# Editing a nanobody against an HD-GYP domain-containing protein

A phenylalanine at the end of a helix formed the centre of the site on the target, an HD-GYP domain-containing protein from Pseudomonadota. All structures and changes in binding described here were computed, and none was measured in a laboratory.

Target sequence: MMNKIAPTDGLQCAGCGMDIVISYIFDGRAWCSEECALREVELNKIRDSLNTSHLALTEALSAALDIRERNTGMHSKRVACHTLLMARHFSTDEEWLRQVYWGALLHDVGKIGIPDAILLKEGRLPTAEWALMRMHPEMGKKILANVPFMNDARQIVFSHHERYDGTGYPQKLAKDDIPLGARFFAIADTLDAITSDRPYRRAGSFKQAKSEIIAGTGTQFDPVAVDLFLSLEHELSETSRLKLTQPRFYKEGEIA

Starting nanobody: DVQLVESGGGLVQPGGSLRLSCAASGFTFSSYVMGWFRQAPGKEREFIGAINADGNSVFYAISEKGRFTISRDNSKNTLYLQMNSLRPEDTAVYYCAKARKGHPVLDRSKVYWGQGTLVTVSS

A model of the two together, with the target as the first chain:
């Protein structure tokens, strides 16, 4: 239901962003007209439908890649959920949070370009095979290049093996030059890698993962991201133990 | 236009306290995560902490024993930084920050900055 209110200086339309002299109130927000409010409602329905479709398709692609590596299809979803849990402390913007989730979820999509003989090899890779394996971030960037709604996600995929100290790959980015989502991803990936069962290796403890993450502070990991990980230790320990795979884009009580 | 105006800086002795304010205008203050940063002479701008939109959750990047407290008053469009037990190494220009749409407040290249307020800690 739309209501007119007296003029308010500095108030902007929730839909078009124009300064409002007389506002219409709908859904707890101010609008310059009923038409603008109704248009925004329709745009939100379309946006929600697209976001649902994009999530389903990206999760299906992620699962297919996990299956090729003989996984249960859950590693990438768990890592993406942990990455998102950290990221939502720094933004309420759903679009950015979706980019972080998609980047973490699809971080290894470039492995489709790695031959089975290398991808599935047990043990250490020789230097030449390792050099090819290290190309998967760039291959992933190329695969996602034509997906216009994944620009920030693509940069996370490209950068997910960068190290805070600049000794990573493929660009040797350091510190804040590394996308923030990739800096959170590095911690979430390490956490999942240590705390998950693998063929012929049992999962380590959360305490073991914590020790490795602390030890990497300032070299592999962003010190601010490590501080965040430590502040979220209880929640991350619970979600890791429960193997949760459902994304939560907002903290309880926060609205974008 | 987004405007962020920090105030409350000044000269303070070691061990003293100071409360910084950031008056915000040109946006719906209560809808955004806000942050505090500082920049010591010759150093990069350093993240201090962030507070969520409704003020009930704060993350601090500084490892010092809770000497700093971030709060906000959404009815006054004001962000606060309470600093206690100040040390000479806390000498810096202090900035409040609002993230641009589509970006996190921790991304320094994509935030709105205030003018800063100088805090000097010396005897």
């Amino acid at each position: 239901m739309m209501n007119k209110i007296a003029p308010t200086d500095g108030l902007q339309c929730a839909g078009c962003g124009m300064d409002i002299v007389i506002s219409y109130i709908f859904d707890g927000r101010a609008w310059c007209s009923e038409e603008c409010a109704l248009r925004e409602v329709e745009l939100n329905k379309i946006r929600d439908s697209l976001n649902t479709s994009h999530l389903a398709l990206t999760e299906a692609l992620s699962a297919a890649l996990d299956i090729r590596e003989r996984n249960t299809g859950m590693h990438s979803k768990r890592v993406a959920c942990h990455t998102l849990l950290m990221a939502r402390h720094f933004s309420t913007d759903e679009e950015w949070l979706r980019q972080v989730y998609w980047g973490a979820l699809l971080h290894d999509v470039g492995k489709i370009g790695i031959p089975d003989a290398i991808l599935l090899k047990e043990g250490r890779l020789p230097t030449a095979e390792w050099a090819l394996m290290r190309m998967h971030p760039e291959m992933g960037k190329k695969i996602l290049a034509n997906v216009p709604f994944m620009n920030d996600a693509r940069q996370i995929v490209f950068s997910h093996h960068e190290r805070y100290d600049g000794t990573g790959y493929p660009q040797k980015l350091a510190k804040d030059d590394i996308p923030l989502g990739a800096r959170f991803f590095a911690i979430a990936d390490t956490l999942d890698a240590i705390t998950s069962d693998r063929p012929y290796r049992r999962a380590g403890s959360f305490k073991q993962a914590k020790s490795e993450i602390i030890a990497g502070t300032g070299t592999q990991f962003d010190p601010v991201a490590v501080d965040l990980f430590l502040s979220l230790e209880h929640e991350l320990s619970e979600t890791s133990r429960l193997k949760l795979t459902q994304p939560r884009f907002y903290k309880e009580g926060e609205i974008a | 236009d987004v405007q962020l105006v920090e105030s409350g800086g000044g000269l303070v002795q070691p061990g003293g306290s100071l409360r910084l304010s950031c008056a915000a205008s040109g946006f719906t203050f209560s809808s955004y995560v806000m942050g505090w940063f500082r920049q010591a002479p010759g150093k990069e701008r350093e993240f201090i902490g962030a507070i969520n939109a409704d003020g009930n959750s704060v993350f601090y990047a500084i490892s010092e024993k809770g000497r700093f407290t971030i709060s906000r008053d959404n009815s006054k469009n004001t962000l606060y930084l309470q600093m206690n037990s100040l040390r000479p190494e806390d000498t810096a220009v202090y900035y409040c920050a609002k993230a641009r749409k589509g970006h996190p407040v921790l991304d320094r290249s994509k935030v709105y900055w205030g003018q800063g307020t100088l805090v000097t800690v010396s005897s």

Numbering runs sequentially along each chain, without an antibody scheme. That phenylalanine, target Phe90, was surrounded by binder Val33 in CDR1, Phe47 in the framework, Phe59 in CDR2, and Pro104, Val105 and Leu106 in CDR3. Each variant was made by editing the best nanobody so far, called the reference, and was compared with it.

1. Following the edits of glycine 102 to arginine and proline 104 to isoleucine, predicted binding was greatly reduced. Gly102 had made a backbone hydrogen bond to target Asp93, while Pro104 had rested against target Phe90, Trp96 and Leu180. The variant could not be placed reliably. Glycine and proline may have shaped CDR3, but their effects were not separated.

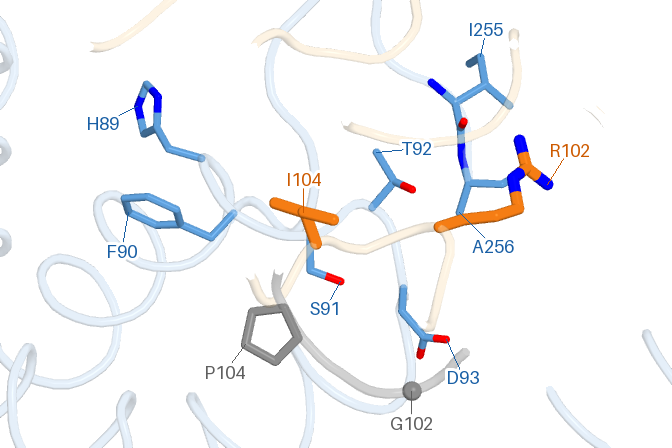
Glycine 102 to arginine and proline 104 to isoleucine, overlaid on the reference pose, with old side chains gray, new ones orange and target residues, including Phe90 and Asp93, blue. Here and below, any dashes link polar atoms that lie close in one sampled model; only those that persist from model to model count as bonds in the text.

2. Judged against the reference, the variant changing asparagine 52 to tyrosine and alanine 99 to glutamate had a firmer predicted hold. Asn52 had only grazed target Glu254, whereas Tyr52 lay against target His89. In CDR3, Ala99 had lacked a steady partner, but Glu99 hydrogen-bonded to target Ser91 and Thr92, including the latter's backbone. Binder Lys101 also gained a salt bridge to target Glu95. Both edits were carried forward.

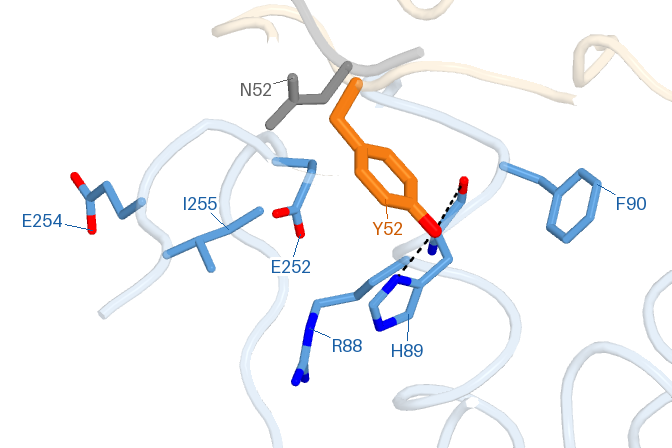
Asparagine 52 to tyrosine, with target His89 and Glu254.

3. Consider glutamate 99 to tyrosine. Relative to the reference, modelled affinity was sharply lowered. No trustworthy pose emerged. Glutamate's carboxylate had accepted hydrogen bonds from the target's Ser91 and Thr92 loop, an arrangement that a bulky, neutral ring probably could not reproduce.

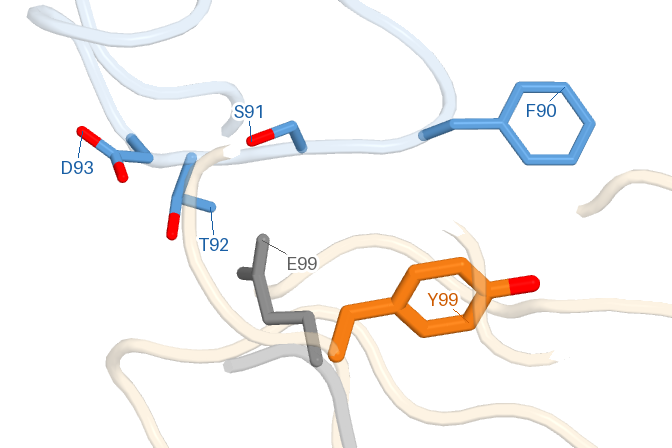
Glutamate 99 to tyrosine, overlaid on the reference pose, with target Ser91 and Thr92.

4. Following the edit of tyrosine 52 to phenylalanine, predicted binding was reduced. The ring still met target His89 and added Arg88, Thr92, Lys251 and Glu254, but binder Glu99 lost its bond to the target Thr92 backbone. The wider contact may have come at the expense of that polar anchor.

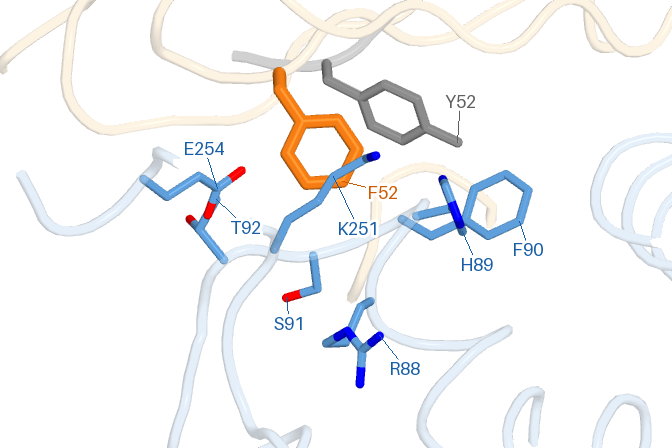
Tyrosine 52 to phenylalanine, with target Arg88, His89 and Thr92.

5. Against the reference, the variant changing proline 104 to leucine and arginine 108 to serine had a far looser computed hold. The edits removed a rigid ring beside target Phe90 and Trp96 and the charge paired with target Asp176. Either loss could have mattered, and the new pose was too uncertain to interpret.

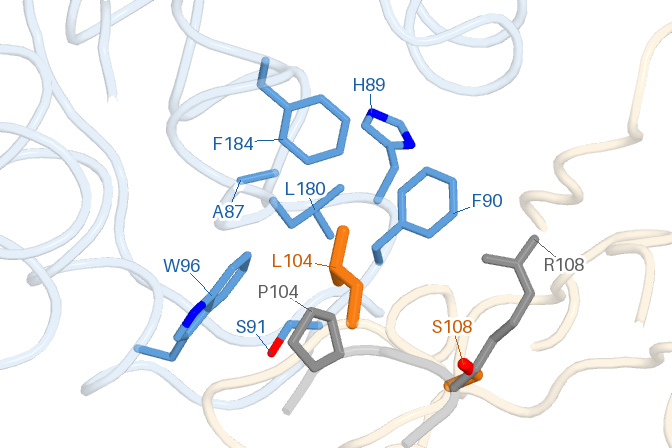
Proline 104 to leucine and arginine 108 to serine, overlaid on the reference pose, with target Phe90, Trp96 and Leu180.

6. Consider serine 31 to arginine with asparagine 56 to serine. Predicted affinity was raised, and both edits entered the reference. Position 31 in CDR1 kept its backbone hydrogen bond to target Thr92, while position 56 in CDR2, previously without a stable contact, just brushed target Lys251. These contacts did not explain the gain.

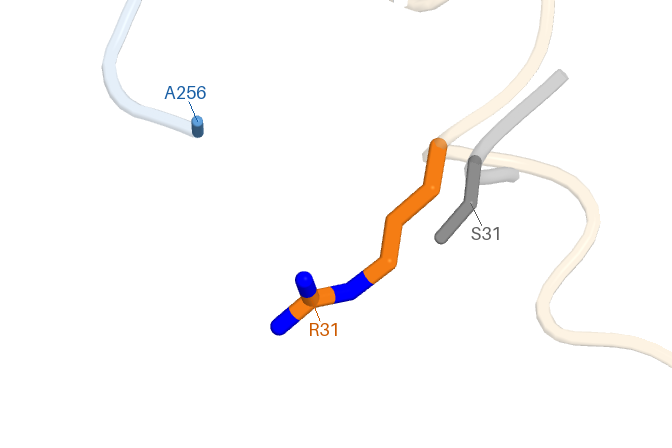
Serine 31 to arginine, with target Ala256.

7. After the edits of arginine 31 to tyrosine and leucine 106 to methionine, computed binding was reduced. Tyr31 retained the backbone bond to target Thr92, hydrogen-bonded to the target Gly28 backbone and leaned on target Arg29. Met106 met target Phe90, Leu180 and Val224, as leucine had. The contacts left the decline unexplained.

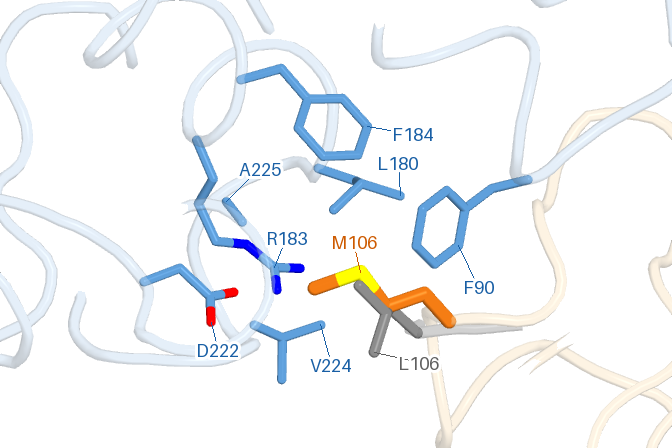
Leucine 106 to methionine, with target Phe90, Leu180 and Val224.

8. Judged against the reference, the valine 33 to asparagine variant had a much looser predicted hold. Valine had sat against target Phe90 and Ser91, which asparagine scarcely reached. Hydrogen bonds from binder Arg31 to target Thr92 and from binder Glu99 to target Ser91 disappeared, and a new salt bridge between binder Glu44 and target Lys175 did not compensate. A polar amide probably suited the aromatic surface poorly.

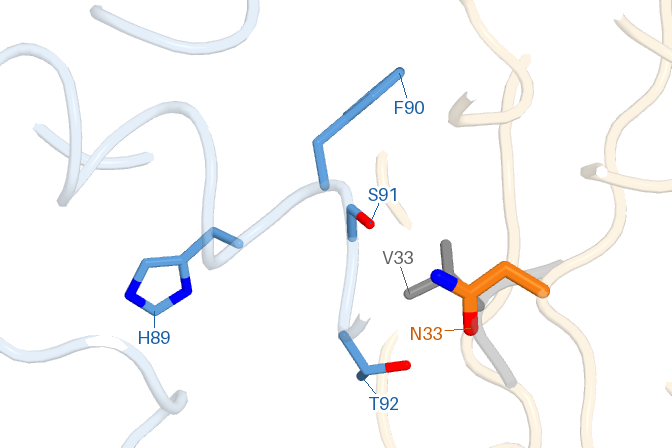
Valine 33 to asparagine, with target Phe90 and Ser91.

9. Take tyrosine 52 to phenylalanine with arginine 108 to proline. Expected affinity was lowered. Tyr52 by now lay against target Thr92, Lys251 and Glu254, and phenylalanine did likewise. Pro108 gave up the salt bridge to target Asp176, a plausible cost, although phenylalanine alone had already been unfavorable.

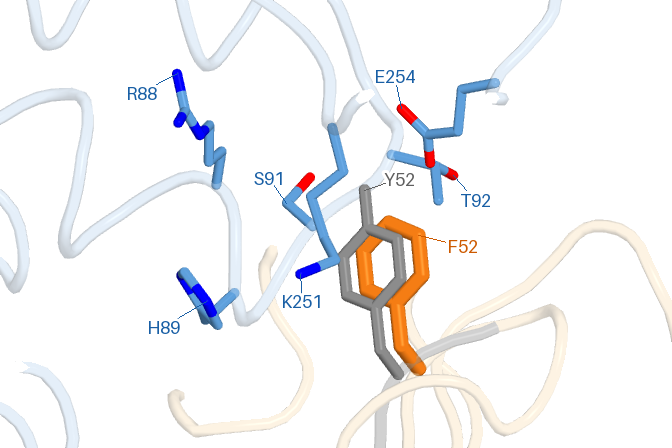
Tyrosine 52 to phenylalanine, with target Thr92, Lys251 and Glu254.

10. Following the edit of serine 57 to arginine in CDR2, modelled binding was reduced. Serine had lightly touched target His89 and Lys251. Arginine instead hydrogen-bonded to the target Ser231 backbone and formed a salt bridge with target Glu235, while binder Tyr52 traded target Glu254 for His89. That shift, or the cost of immobilizing a long side chain, may have outweighed the new bonds.

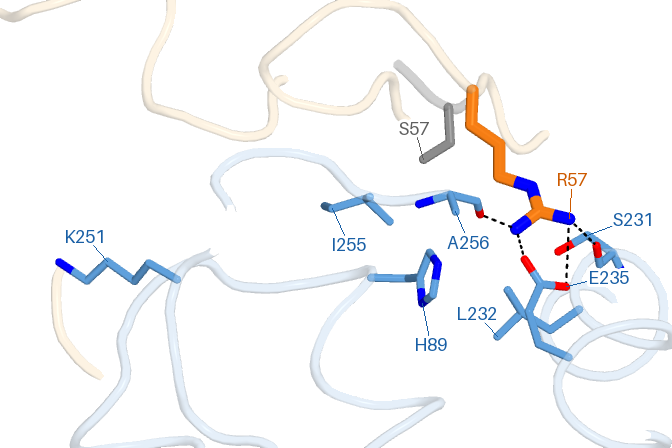
Serine 57 to arginine, with target Ser231 and Glu235.

11. Compared with the reference, the variant changing serine 57 to aspartate and glutamate 99 to serine had a looser predicted hold. Asp57 gained a hydrogen bond to target His89 and a salt bridge to target Lys251. Ser99, probably too short, lost the bonds to target Ser91 and Thr92, and binder Lys101 parted from target Glu95. Those losses likely dominated, though neither edit was tested alone.

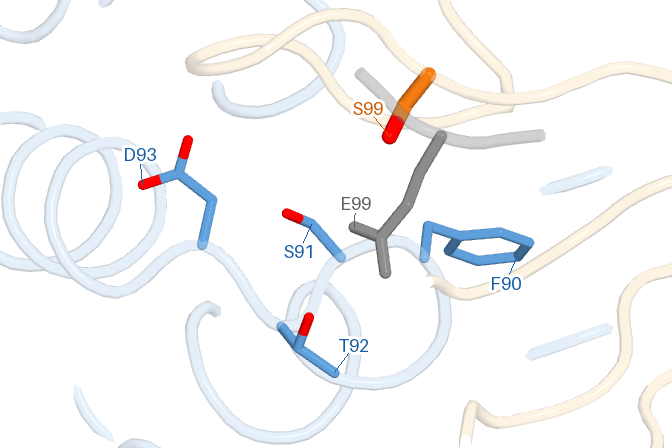
Glutamate 99 to serine, with target Ser91 and Thr92.

12. Consider serine 57 to methionine. Computed affinity was about the same, so serine stayed. Methionine settled against target His89 and Lys251, which serine had only skimmed. Nonpolar contact with these polar neighbors apparently offered little net benefit.

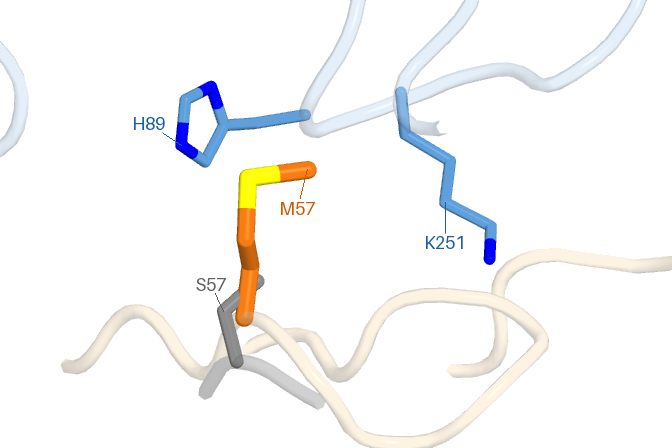
Serine 57 to methionine, with target His89 and Lys251.

13. Following the edit of valine 105 to leucine, predicted binding was enhanced, and this variant became the reference. Both residues pressed against target Phe90 and shared a hydrogen bond with it, backbone to backbone. The longer leucine may have fitted the ring better, even though binder Tyr52 lost contact with target Glu254, and binder Leu106 with target Val224.

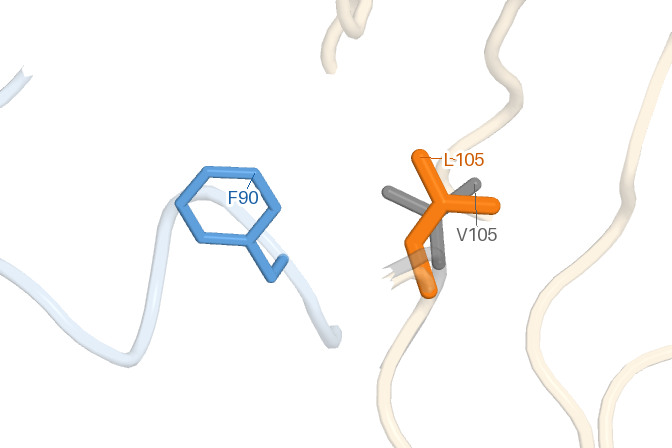
Valine 105 to leucine, with target Phe90.

14. Judged against the reference, the variant changing tyrosine 52 to threonine and glycine 102 to alanine had a looser modelled hold. Threonine lost tyrosine's contacts with target Thr92 and Lys251, whereas Ala102 preserved the backbone bond to target Asp93. This suggested that the missing ring mattered, without excluding a cost from alanine.

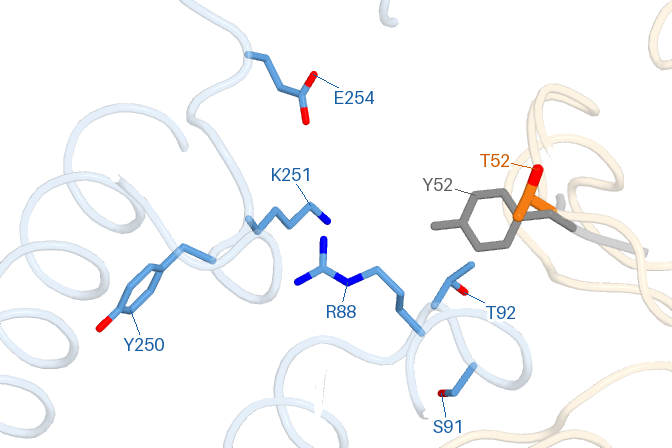
Tyrosine 52 to threonine, with target Thr92 and Lys251.

15. Take tyrosine 52 to aspartate with leucine 106 to valine. Predicted affinity was greatly lowered. Asp52 formed a salt bridge with target Lys251 but left Thr92. Val106 still met target Phe90 and Leu180, yet binder Ala50 and Leu105 both lost their packing against Phe90. Together, the smaller side chains may have loosened the enclosure around that ring.

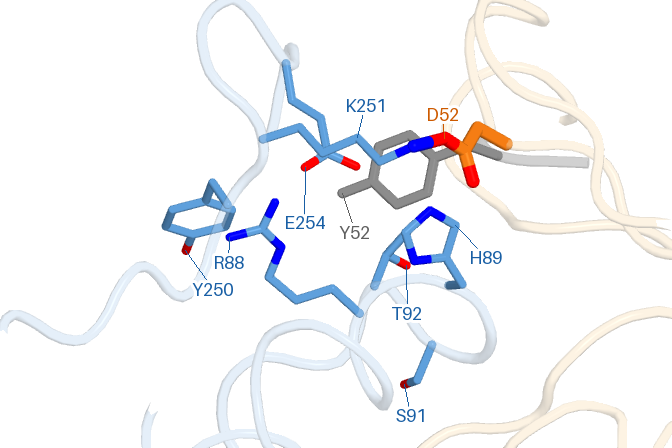
Tyrosine 52 to aspartate, with target Thr92 and Lys251.

The best design overall was variant 13, whose predicted binding was far better than that of the starting nanobody. It carried serine 31 to arginine, asparagine 52 to tyrosine, asparagine 56 to serine, alanine 99 to glutamate and valine 105 to leucine.

Final nanobody: DVQLVESGGGLVQPGGSLRLSCAASGFTFSRYVMGWFRQAPGKEREFIGAIYADGSSVFYAISEKGRFTISRDNSKNTLYLQMNSLRPEDTAVYYCAKERKGHPLLDRSKVYWGQGTLVTVSS

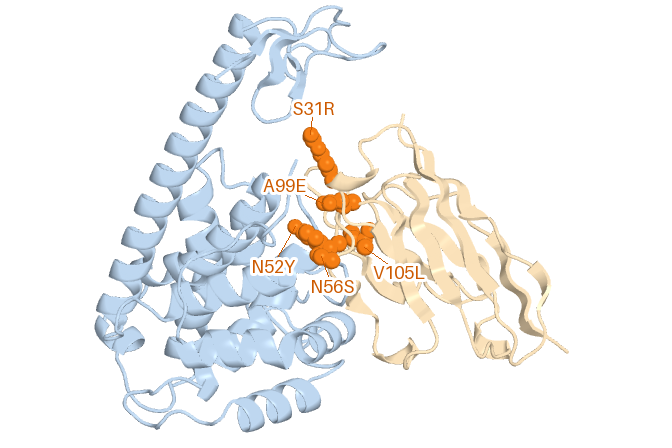
The final complex, with the target pale blue, the binder pale orange and side chains that differ from the start as orange spheres.

For this target, the predictions favored a nonpolar enclosure around its Phe90, built from binder Val33, Phe47, Ala50, Phe59, Pro104, Leu105 and Leu106, with leucine preferred over valine at 105. Beside it, they favored glutamate at binder position 99 to hydrogen-bond with target Ser91 and Thr92, and tyrosine over phenylalanine at 52. Binder Lys101 and Arg108 supplied positive charges opposite target Glu95 and Asp176, while Arg31 and Ser56 were supported only as a pair.

The predictions argued against a polar amide at binder position 33, an aromatic ring at 99 and arginine at 57. Replacing Gly102, Pro104, Leu106 or Arg108 also looked risky, though each was changed only alongside another edit. New salt bridges at the rim were a poor trade whenever the packing around target Phe90 or the bonds to its neighboring loop were lost.